The starting design is a 116-residue nanobody that lies across several loops and a short stretch of strand on its target, immunity protein 22 of a polymorphic toxin system.

Target sequence: MSQQFVFWRTSEQLDARAVYEALMEGEPVAGLDLLDLAAAEQALIGAFSDWTVEARRADGGEQTILFSPDQRASIDAGYSPESVTVSCSWMSGEQYNLVIQAMATLQLPLYDPQIDERFDSVPI

Starting design: QLQLVESGGGLVQAGGSLRLSCTASGSSNAMGWFRQGPGKEREFVAYIYVSRGSTYYADSVKGRFTISRDNAKNTLYLQMNSLKSEDTAVYYCAAKRLREGYFNVWGKGTRVTVSS

Predicted structure:
């Protein structure tokens, strides 16, 4: 079972589905903020501190790969200057919330492509 | 599979110009340049969407650097003008694979040194 979350920040009124589609095609979107990707990676790793880190951005791939202690669940985060894409495999709803909350510490609102919903206010 | 090879780095005086090249061995949705200066984290410079040629630049290089691509040669360029000492870095070519929203293919880098 898998779930994708995409995070970007903007002060503009943009069509969230259009932004998502452009980002997935690799196209830049005017109006998106440049992100602190090192901070985003640290927030994810910190939220899953007992998980195994299989890849870090420093490994040259602009990717973070984490595995749960029992190796059944995983996170694959991909980074672009203006967005973070987090693919979750076999994770619980509580674990999804840890991802969302980690990004909220950096003021990165969630887009959920499965339900086509953008959550412009960041949970506290 | 998709491989990126940079060239064109070197020593240049402040105020000068330099052109970097990156040849790709396959298809990508987007190509770009990143750089890492001494003691700094790697930072974004510019990228181009291959299909339409839409571009995006870091604020620190706008107006001085121009990214472009020769589709026939599958080659990415970075024209760097009005160079400053803070532009000293290893410059990396990077690409996004098809239908991927992040840079997941990287070259080995080419060194640029700007002397004052």
């Amino acid at each position: 079972m898998s779930q994708q979350f995409v995070f970007w920040r903007t002060s503009e009124q943009l069509d969230a589905r259009a932004v998502y589609e452009a980002l997935m095609e690799g196209e830049p979107v005017a109006g998106l903020d440049l992100l602190d990707l090192a901070a985003a990676e640290q927030a994810l790793i910190g939220a899953f501190s007992d998980w195994t880190v299989e890849a870090r951005r420093a490994d040259g791939g602009e990717q973070t790969i984490l595995f749960s202690p029992d190796q059944r669940a995983s996170i694959d985060a991909g980074y672009s200057p203006e967005s973070v894409t987090v693919s979750c495999s076999w994770m619980s709803g509580e674990q999804y919330n840890l991802v969302i909350q980690a990004m909220a510490t950096l003021q990165l609102p969630l887009y959920d492509p499965q339900i086509d919903e953008r959550f412009d206010s960041v949970p506290i | 599979q998709l491989q990126l090879v940079e060239s064109g780095g070197g020593l240049v005086q402040a105020g000068g110009s330099l052109r970097l090249s990156c040849t790709a061995s396959g298809s990508s949705n987007a190509m770009g340049w990143f750089r890492q200066g001494p003691g700094k984290e790697r930072e974004f410079v510019a990228y181009i969407y291959v299909s339409r040629g839409s571009t995006y630049y870091a604020d620190s290089v706008k107006g001085r650097f121009t990214i472009s691509r020769d589709n026939a040669k599958n080659t990415l360029y970075l024209q760097m003008n009005s160079l400053k000492s803070e532009d000293t870095a290893v410059y990396y070519c990077a690409a996004k694979r098809l239908r991927e929203g992040y840079f997941n293919v990287w070259g080995k880098g080419t060194r640029v040194t700007v002397s004052s």

Residues are numbered sequentially along each chain, not by an antibody scheme. Binder Tyr47, Tyr49, Arg52, Ser54 and Tyr56, in and around CDR2, cover the acidic target segment from Glu25 to Pro28. CDR3 reaches target Met24 and the stretch from Gly78 to Pro81, while binder Arg42 and Trp106 meet the target loop around Glu62. All structures and effects on binding described here are predicted by a model, not measured.

## Candidate 1

Ser54→Trp/Arg99→Asn is classed as reducing predicted affinity. Ser54 hydrogen-bonds to target Glu27, and Arg99 pairs with target Glu25. The variant has no reliable pose, so its contacts are unknown, but tryptophan may be too bulky for the serine's place.

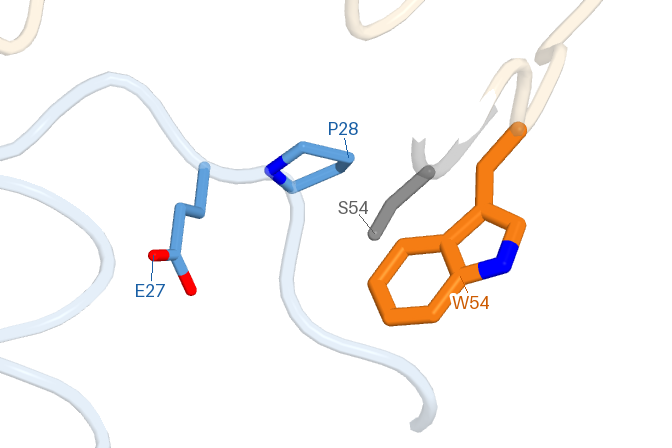
Ser54→Trp is shown with the old side chain in gray, the new one in orange, and target Glu27 and Pro28 in blue. Each close-up shows one of several predicted models, with close polar atoms joined by dashes; a bond that most other predictions lack is treated as absent in the text.

## Candidate 2

Against the start, still the best design so far, Ala30→Gln/Gly101→Leu ranks lower for predicted binding. Ala30 in CDR1 rests on target Gly26, and Gly101 in CDR3 grazes target Leu23 and Met24. Both mutations add volume, so crowding is plausible, although the new arrangement is uncertain.

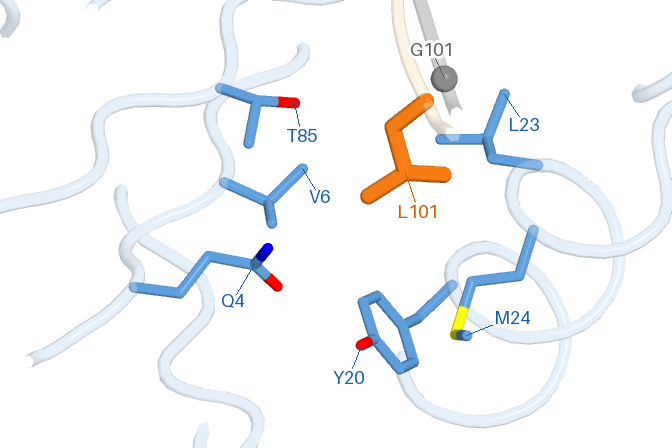
Gly101→Leu appears near target Tyr20, Leu23, Met24 and Thr85.

## Candidate 3

After Tyr47→Val/Arg52→Gln/Phe103→Tyr, modelled binding deteriorates. The variant, which cannot be placed with confidence, lacks the hydroxyl that bonds to target Glu82 and the charge that pairs with target Glu27. It also adds polarity to the ring lying on target Pro81. Any of these could contribute.

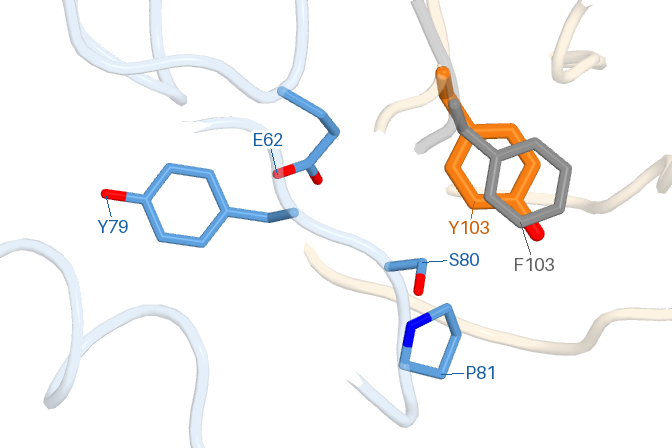
Phe103→Tyr is drawn with target Glu62, Tyr79, Ser80 and Pro81.

## Candidate 4

The prediction for Tyr49→Lys/Arg52→Ile/Glu100→Val is reduced affinity. Tyr49 lies along target Glu25 to Glu27, Arg52 forms a salt bridge with Glu27, and the Glu100 backbone bonds to target Met24. No dependable pose emerges. The added lysine apparently cannot offset the losses, even beside an acidic loop.

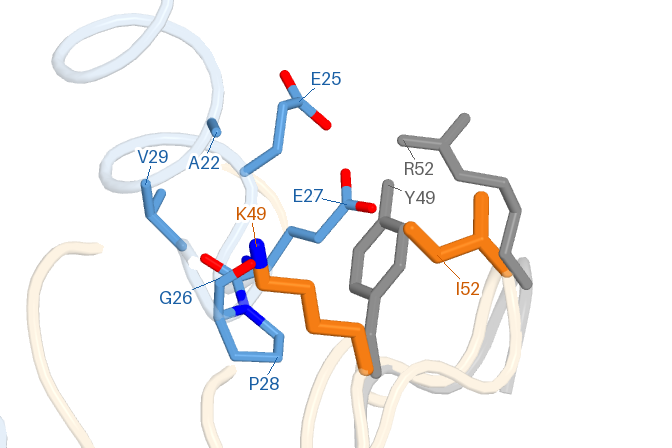
Tyr49→Lys/Arg52→Ile is overlaid on the earlier pose beside target Glu25, Gly26 and Glu27.

## Candidate 5

Tyr47→Asp/Arg99→Lys/Phe103→Tyr ranks below the start for computed binding. Its placement is unresolved. The two CDR3 mutations are conservative, whereas aspartate replaces a ring touching target Pro28 and Pro81 with a charge that target Glu82 might repel.

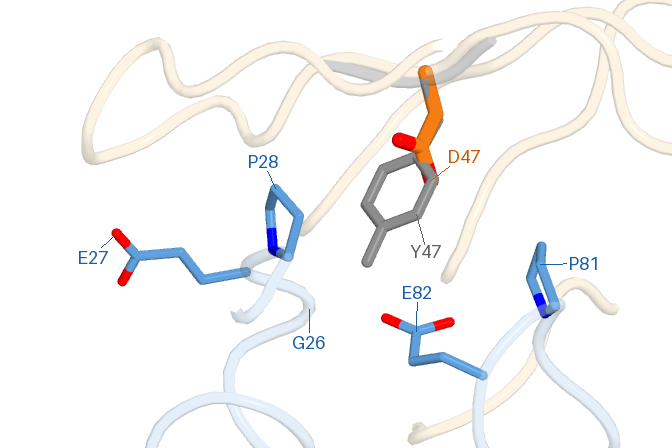
Tyr47→Asp is laid onto the earlier pose among target Pro28, Pro81 and Glu82.

## Candidate 6

With Ser54→Met/Lys96→Ser/Tyr102→Ser, binding is expected to weaken. The original residues hydrogen-bond to target Glu27, Ser80 and Gln63, respectively, and Tyr102 also covers target Gly78 and Tyr79. The new contacts are undetermined, but the two serines are probably too short to reach the same partners.

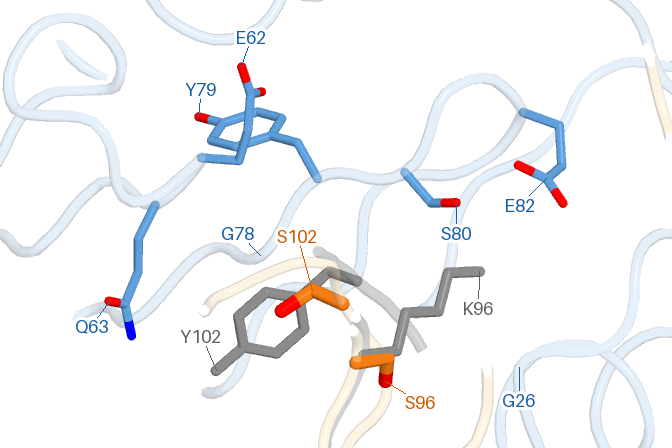
Lys96→Ser/Tyr102→Ser is superimposed on the earlier pose near target Gln63, Tyr79 and Ser80.

## Candidate 7

The model classes Tyr56→His/Lys96→Asn/Arg99→Lys as affinity-reducing. Tyr56 lies against target Pro28, Leu34 and Glu82 and bonds to the backbone of target Leu32. Shorter side chains at 56 and 96 may leave gaps, though there is no trustworthy pose to confirm this.

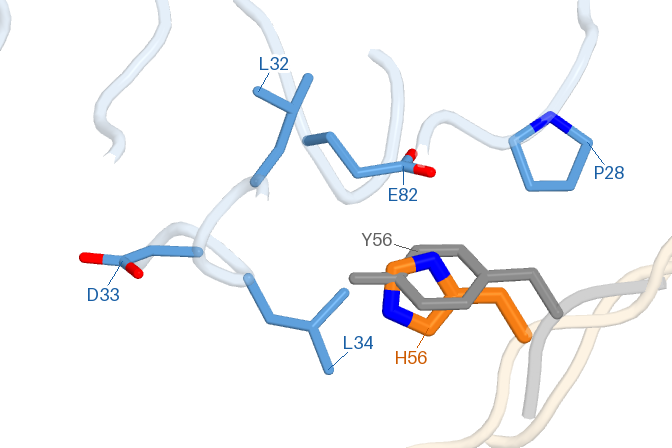
Tyr56→His is shown with target Pro28, Leu32, Leu34 and Glu82.

## Candidate 8

Compared with the start, Ser54→Thr/Lys96→Tyr/Arg99→Ser ranks lower for predicted binding. The complex is poorly defined. Threonine retains a hydroxyl for target Glu27, while serine gives up the charge facing target Glu25. A rigid tyrosine may fit badly where the flexible Lys96 reaches target Gly26 and Ser80.

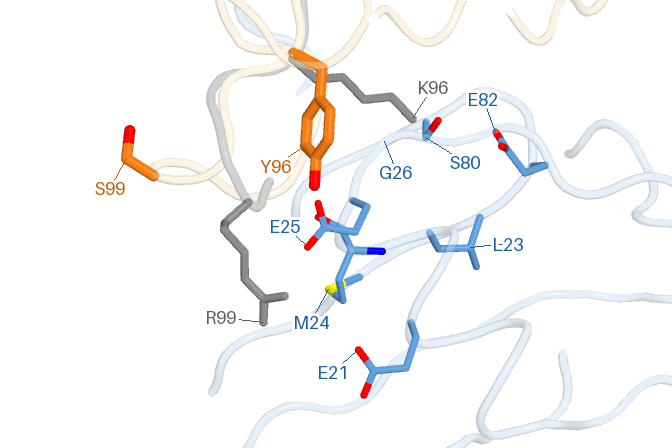
Lys96→Tyr/Arg99→Ser is overlaid on the earlier pose by target Glu25, Gly26 and Ser80.

## Candidate 9

Computed binding declines after Arg52→His/Gly101→Thr/Tyr102→Arg. Histidine, shorter and mostly uncharged, is unlikely to preserve the salt bridge to target Glu27. CDR3 also loses a flexible glycine and the ring over target Gly78. With no settled pose, these explanations remain tentative.

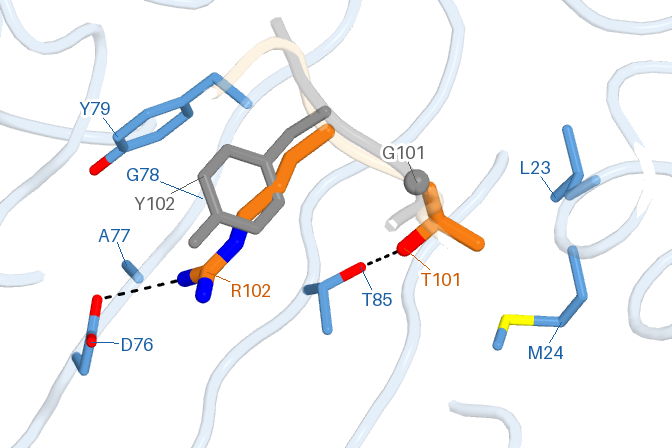
Gly101→Thr/Tyr102→Arg appears with target Leu23, Met24, Gly78 and Tyr79.

## Candidate 10

Tyr47→Phe/Tyr56→Val/Tyr102→Lys is predicted to be affinity-reducing. It replaces three tyrosines that hydrogen-bond to target Glu82, Leu32 and Gln63, and only position 47 keeps a ring. The model cannot place the variant securely, perhaps because polar and nonpolar contacts are lost together.

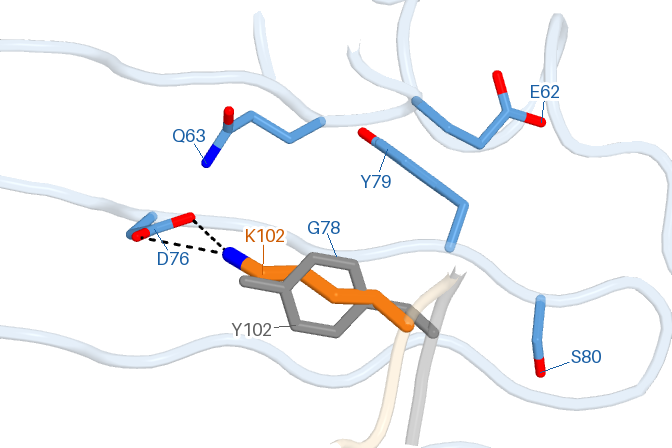
Tyr102→Lys is drawn near target Gln63, Asp76, Gly78 and Tyr79.

## Candidate 11

Benchmarked against the start, Tyr47→Val/Tyr49→Trp/Tyr102→Leu ranks lower for modelled binding. Its geometry is uncertain. All three replacements are hydrophobic, which suggests that hydrophobicity alone does not reproduce the fit of these tyrosines against the target's prolines and glycines.

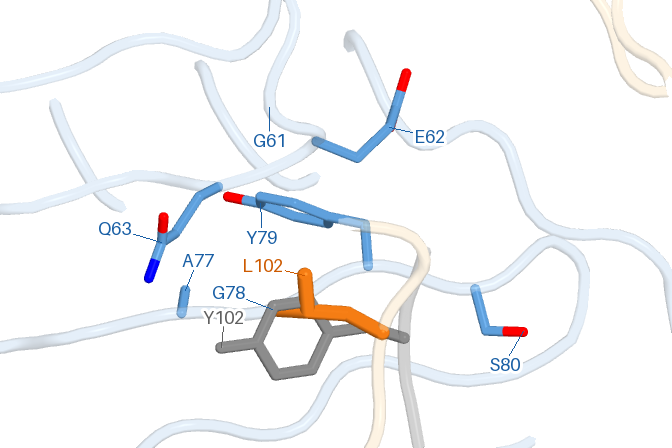
Tyr102→Leu is laid onto the earlier pose beside target Gln63, Gly78 and Tyr79.

## Candidate 12

Following Gly101→Tyr/Asn104→Thr, predicted binding worsens. Both original residues only brush the target, Gly101 near its Leu23 and Met24 and Asn104 near its Gly61, so lost contacts explain little. No clear pose results, and position 101 may lack room for a side chain.

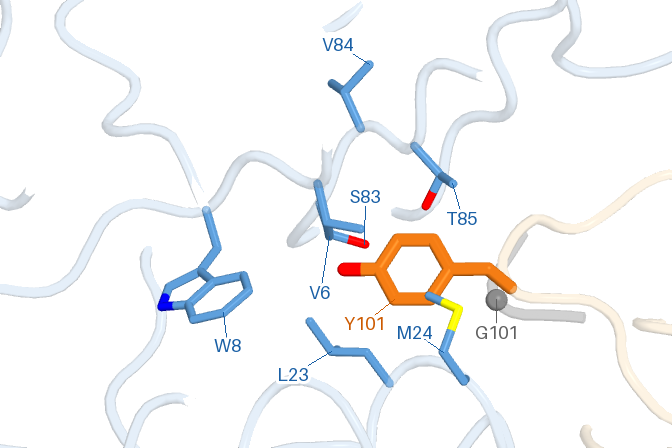
Gly101→Tyr is superimposed on the earlier pose among target Leu23, Met24, Ser83 and Thr85.

## Candidate 13

Tyr49→Lys/Thr55→Leu/Lys96→Asn is classed as lowering computed affinity. Thr55 merely skims target Pro28, whereas Tyr49 and Lys96 both press on target Gly26. Losing that shared coverage is a possible cause, but the variant's own contacts cannot be established.

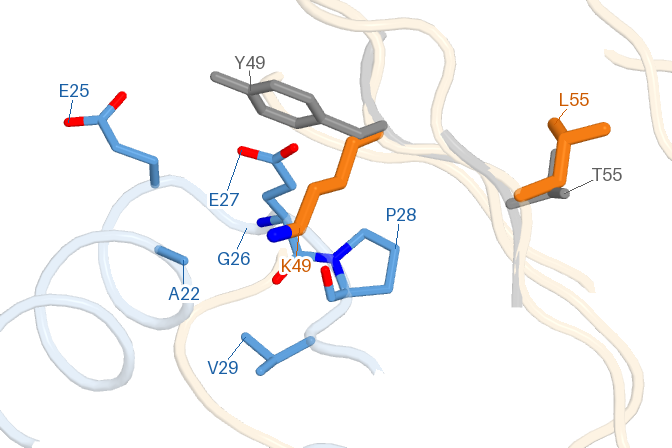
Tyr49→Lys/Thr55→Leu is overlaid on the earlier pose along target Glu25 to Val29.

## Candidate 14

Set against the start, Ser28→Ala/Ser54→Thr ranks higher for predicted binding. Thr54 keeps the hydrogen bond to target Glu27 and the contact with target Pro28, and now also nestles against Glu27, presumably through its extra methyl group. Binder Tyr56 gains a hydrogen bond to the backbone of target Leu34. Binder position 28 makes no lasting contact before or after, though an indirect contribution is possible.

Both mutations are carried forward. In this new best design so far, binder Arg99 no longer pairs with target Glu25, and both it and Glu100 only graze target Met24.

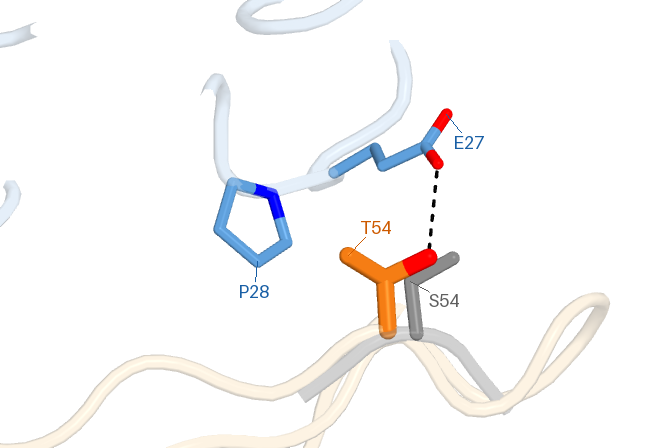
Ser54→Thr is shown beside target Glu27 and Pro28.

## Candidate 15

After Tyr49→Thr/Thr55→Ile/Phe103→Ile, modelled binding deteriorates sharply relative to candidate 14. The rings covering target Glu25 to Glu27 and target Pro81 both give way to smaller, branched side chains. These probably cover less surface, although no credible pose is available to inspect.

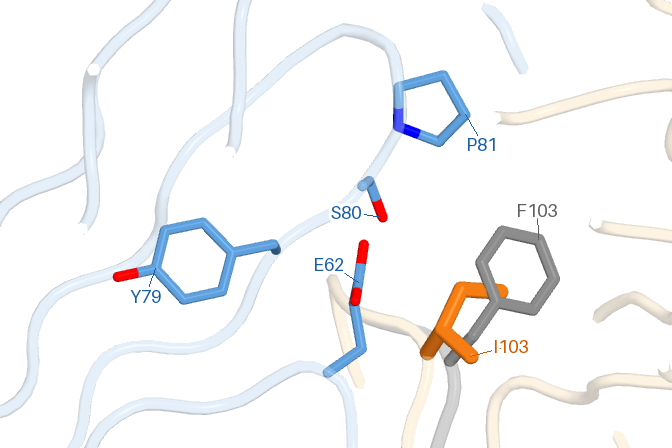
Phe103→Ile appears with target Glu62, Tyr79, Ser80 and Pro81.

## Candidate 16

Lys96→Arg/Glu100→Ser/Asn104→Asp is predicted to be strongly affinity-reducing. Of the original residues, only Lys96 makes firm contacts, and the variant's placement is doubtful. Arginine keeps the charge but may not suit the hydrogen bond to target Ser80. Asp104 might also be unfavorable near the loop bearing target Glu62.

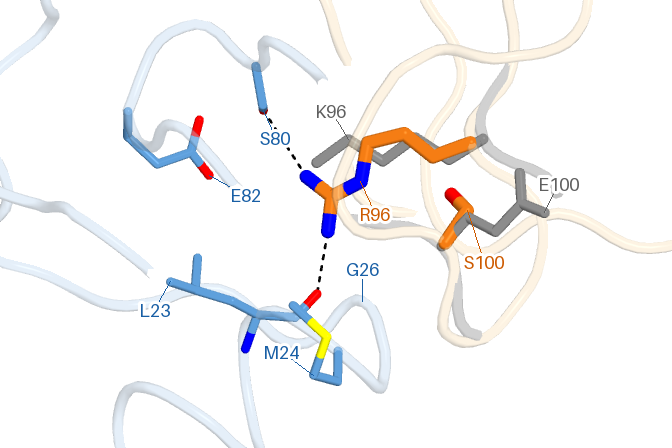
Lys96→Arg/Glu100→Ser is drawn with target Met24, Gly26, Ser80 and Glu82.

## Candidate 17

Against candidate 14, Ala30→Gly/Arg52→Ala/Thr54→Asn ranks far lower for computed binding. Ala30 has only a glancing contact with target Gly26, but Arg52 and Thr54 both hold target Glu27. Changing the two together may release that glutamate, and the model finds no convincing arrangement.

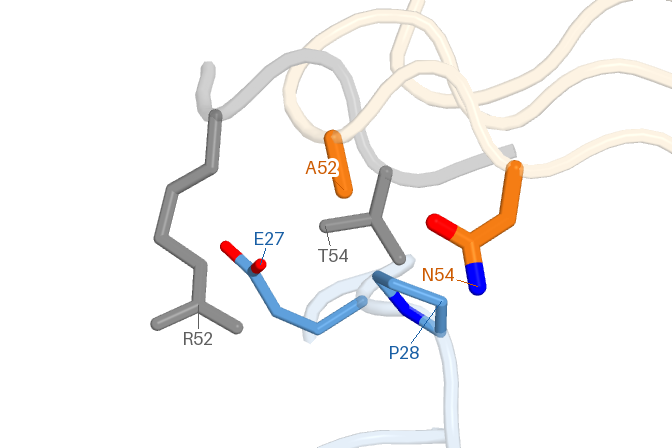
Arg52→Ala/Thr54→Asn is shown next to target Glu27 and Pro28.

## Candidate 18

With Arg99→Trp/Glu100→Ser/Asn104→Gly, predicted binding improves greatly over candidate 14. Where Arg99 only grazes target Met24, Trp99 lies against Glu21, Met24 and Glu25 of the target helix and makes a backbone-to-backbone hydrogen bond with Met24. Its broad indole plausibly suits the methionine and the aliphatic parts of the glutamates. Ser100 and Gly104 remain marginal contacts but may help CDR3 settle, so the gain belongs to all three mutations together.

Elsewhere, binder Phe34 now meets target Pro81, and binder Phe103 forms a backbone hydrogen bond with target Tyr79. Binder Trp106 shifts its hydrogen bond from the backbone of target Gly60 to that of Gly61. Binder Tyr56 loses its bond to target Leu34 and its contact with target Glu82. All three mutations are carried forward.

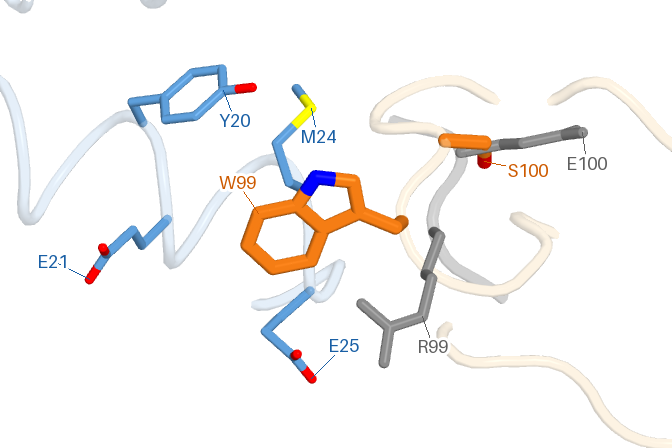
Arg99→Trp/Glu100→Ser appears beside target Tyr20, Glu21, Met24 and Glu25.

## Candidate 19

Relative to candidate 18, Tyr47→Phe/Thr54→Ile/Ser100→His is classed as greatly reducing predicted affinity. It removes the hydroxyls that bond to target Glu82 and Glu27 and adds bulk near target Met24 and Thr85. The pose becomes unreliable. The lost hydrogen bonds are a reasonable explanation, but crowding by histidine cannot be excluded.

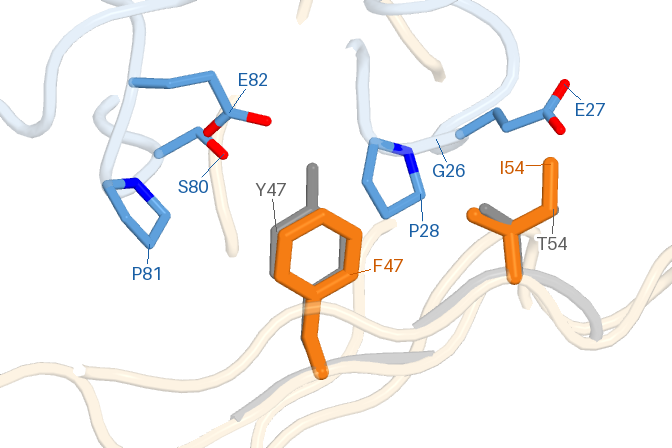
Tyr47→Phe/Thr54→Ile is laid onto the earlier pose with target Glu27, Pro28, Pro81 and Glu82.

## What the target favors

Candidate 18 is the best design overall, carrying Ser28→Ala/Ser54→Thr/Arg99→Trp/Glu100→Ser/Asn104→Gly. It ranks far above the start for predicted binding, and its interface is modelled with moderate confidence.

Final design: QLQLVESGGGLVQAGGSLRLSCTASGSANAMGWFRQGPGKEREFVAYIYVSRGTTYYADSVKGRFTISRDNAKNTLYLQMNSLKSEDTAVYYCAAKRLWSGYFGVWGKGTRVTVSS

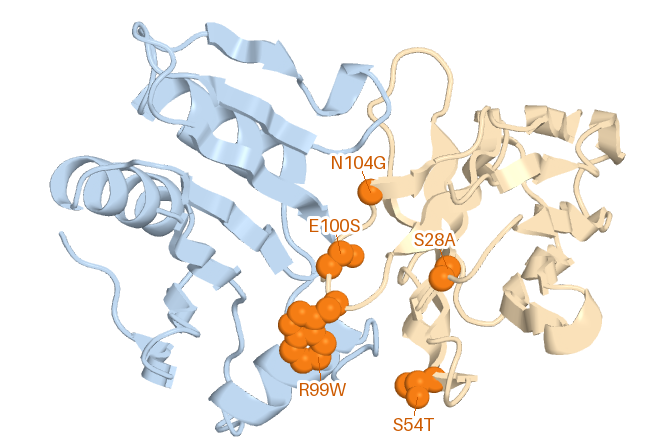
The final complex is shown with the target in pale blue, the binder in pale orange, and the side chains that differ from the start as orange spheres.

Every candidate combines mutations, so preferences at single positions are inferences. Around target Glu27 and Pro28, the predictions favor flat rings combined with hydrogen-bond donors: tyrosines at binder positions 47, 49 and 56, arginine at 52, and a small hydroxyl-bearing residue such as threonine at 54. In CDR3 they favor lysine at 96 for target Ser80, tryptophan at 99 against the helix, and aromatic rings at 102 and 103 over target Gly78 to Pro81, accompanied by small residues at 100, 101 and 104. Binder Phe34, Arg42, Phe44 and Trp106 add framework contacts, though no candidate varies them.

The predictions disfavor combinations that strip away the interface rings or their hydroxyls, replace binder Arg52 or Lys96, or put bulky side chains at binder positions 54 and 101.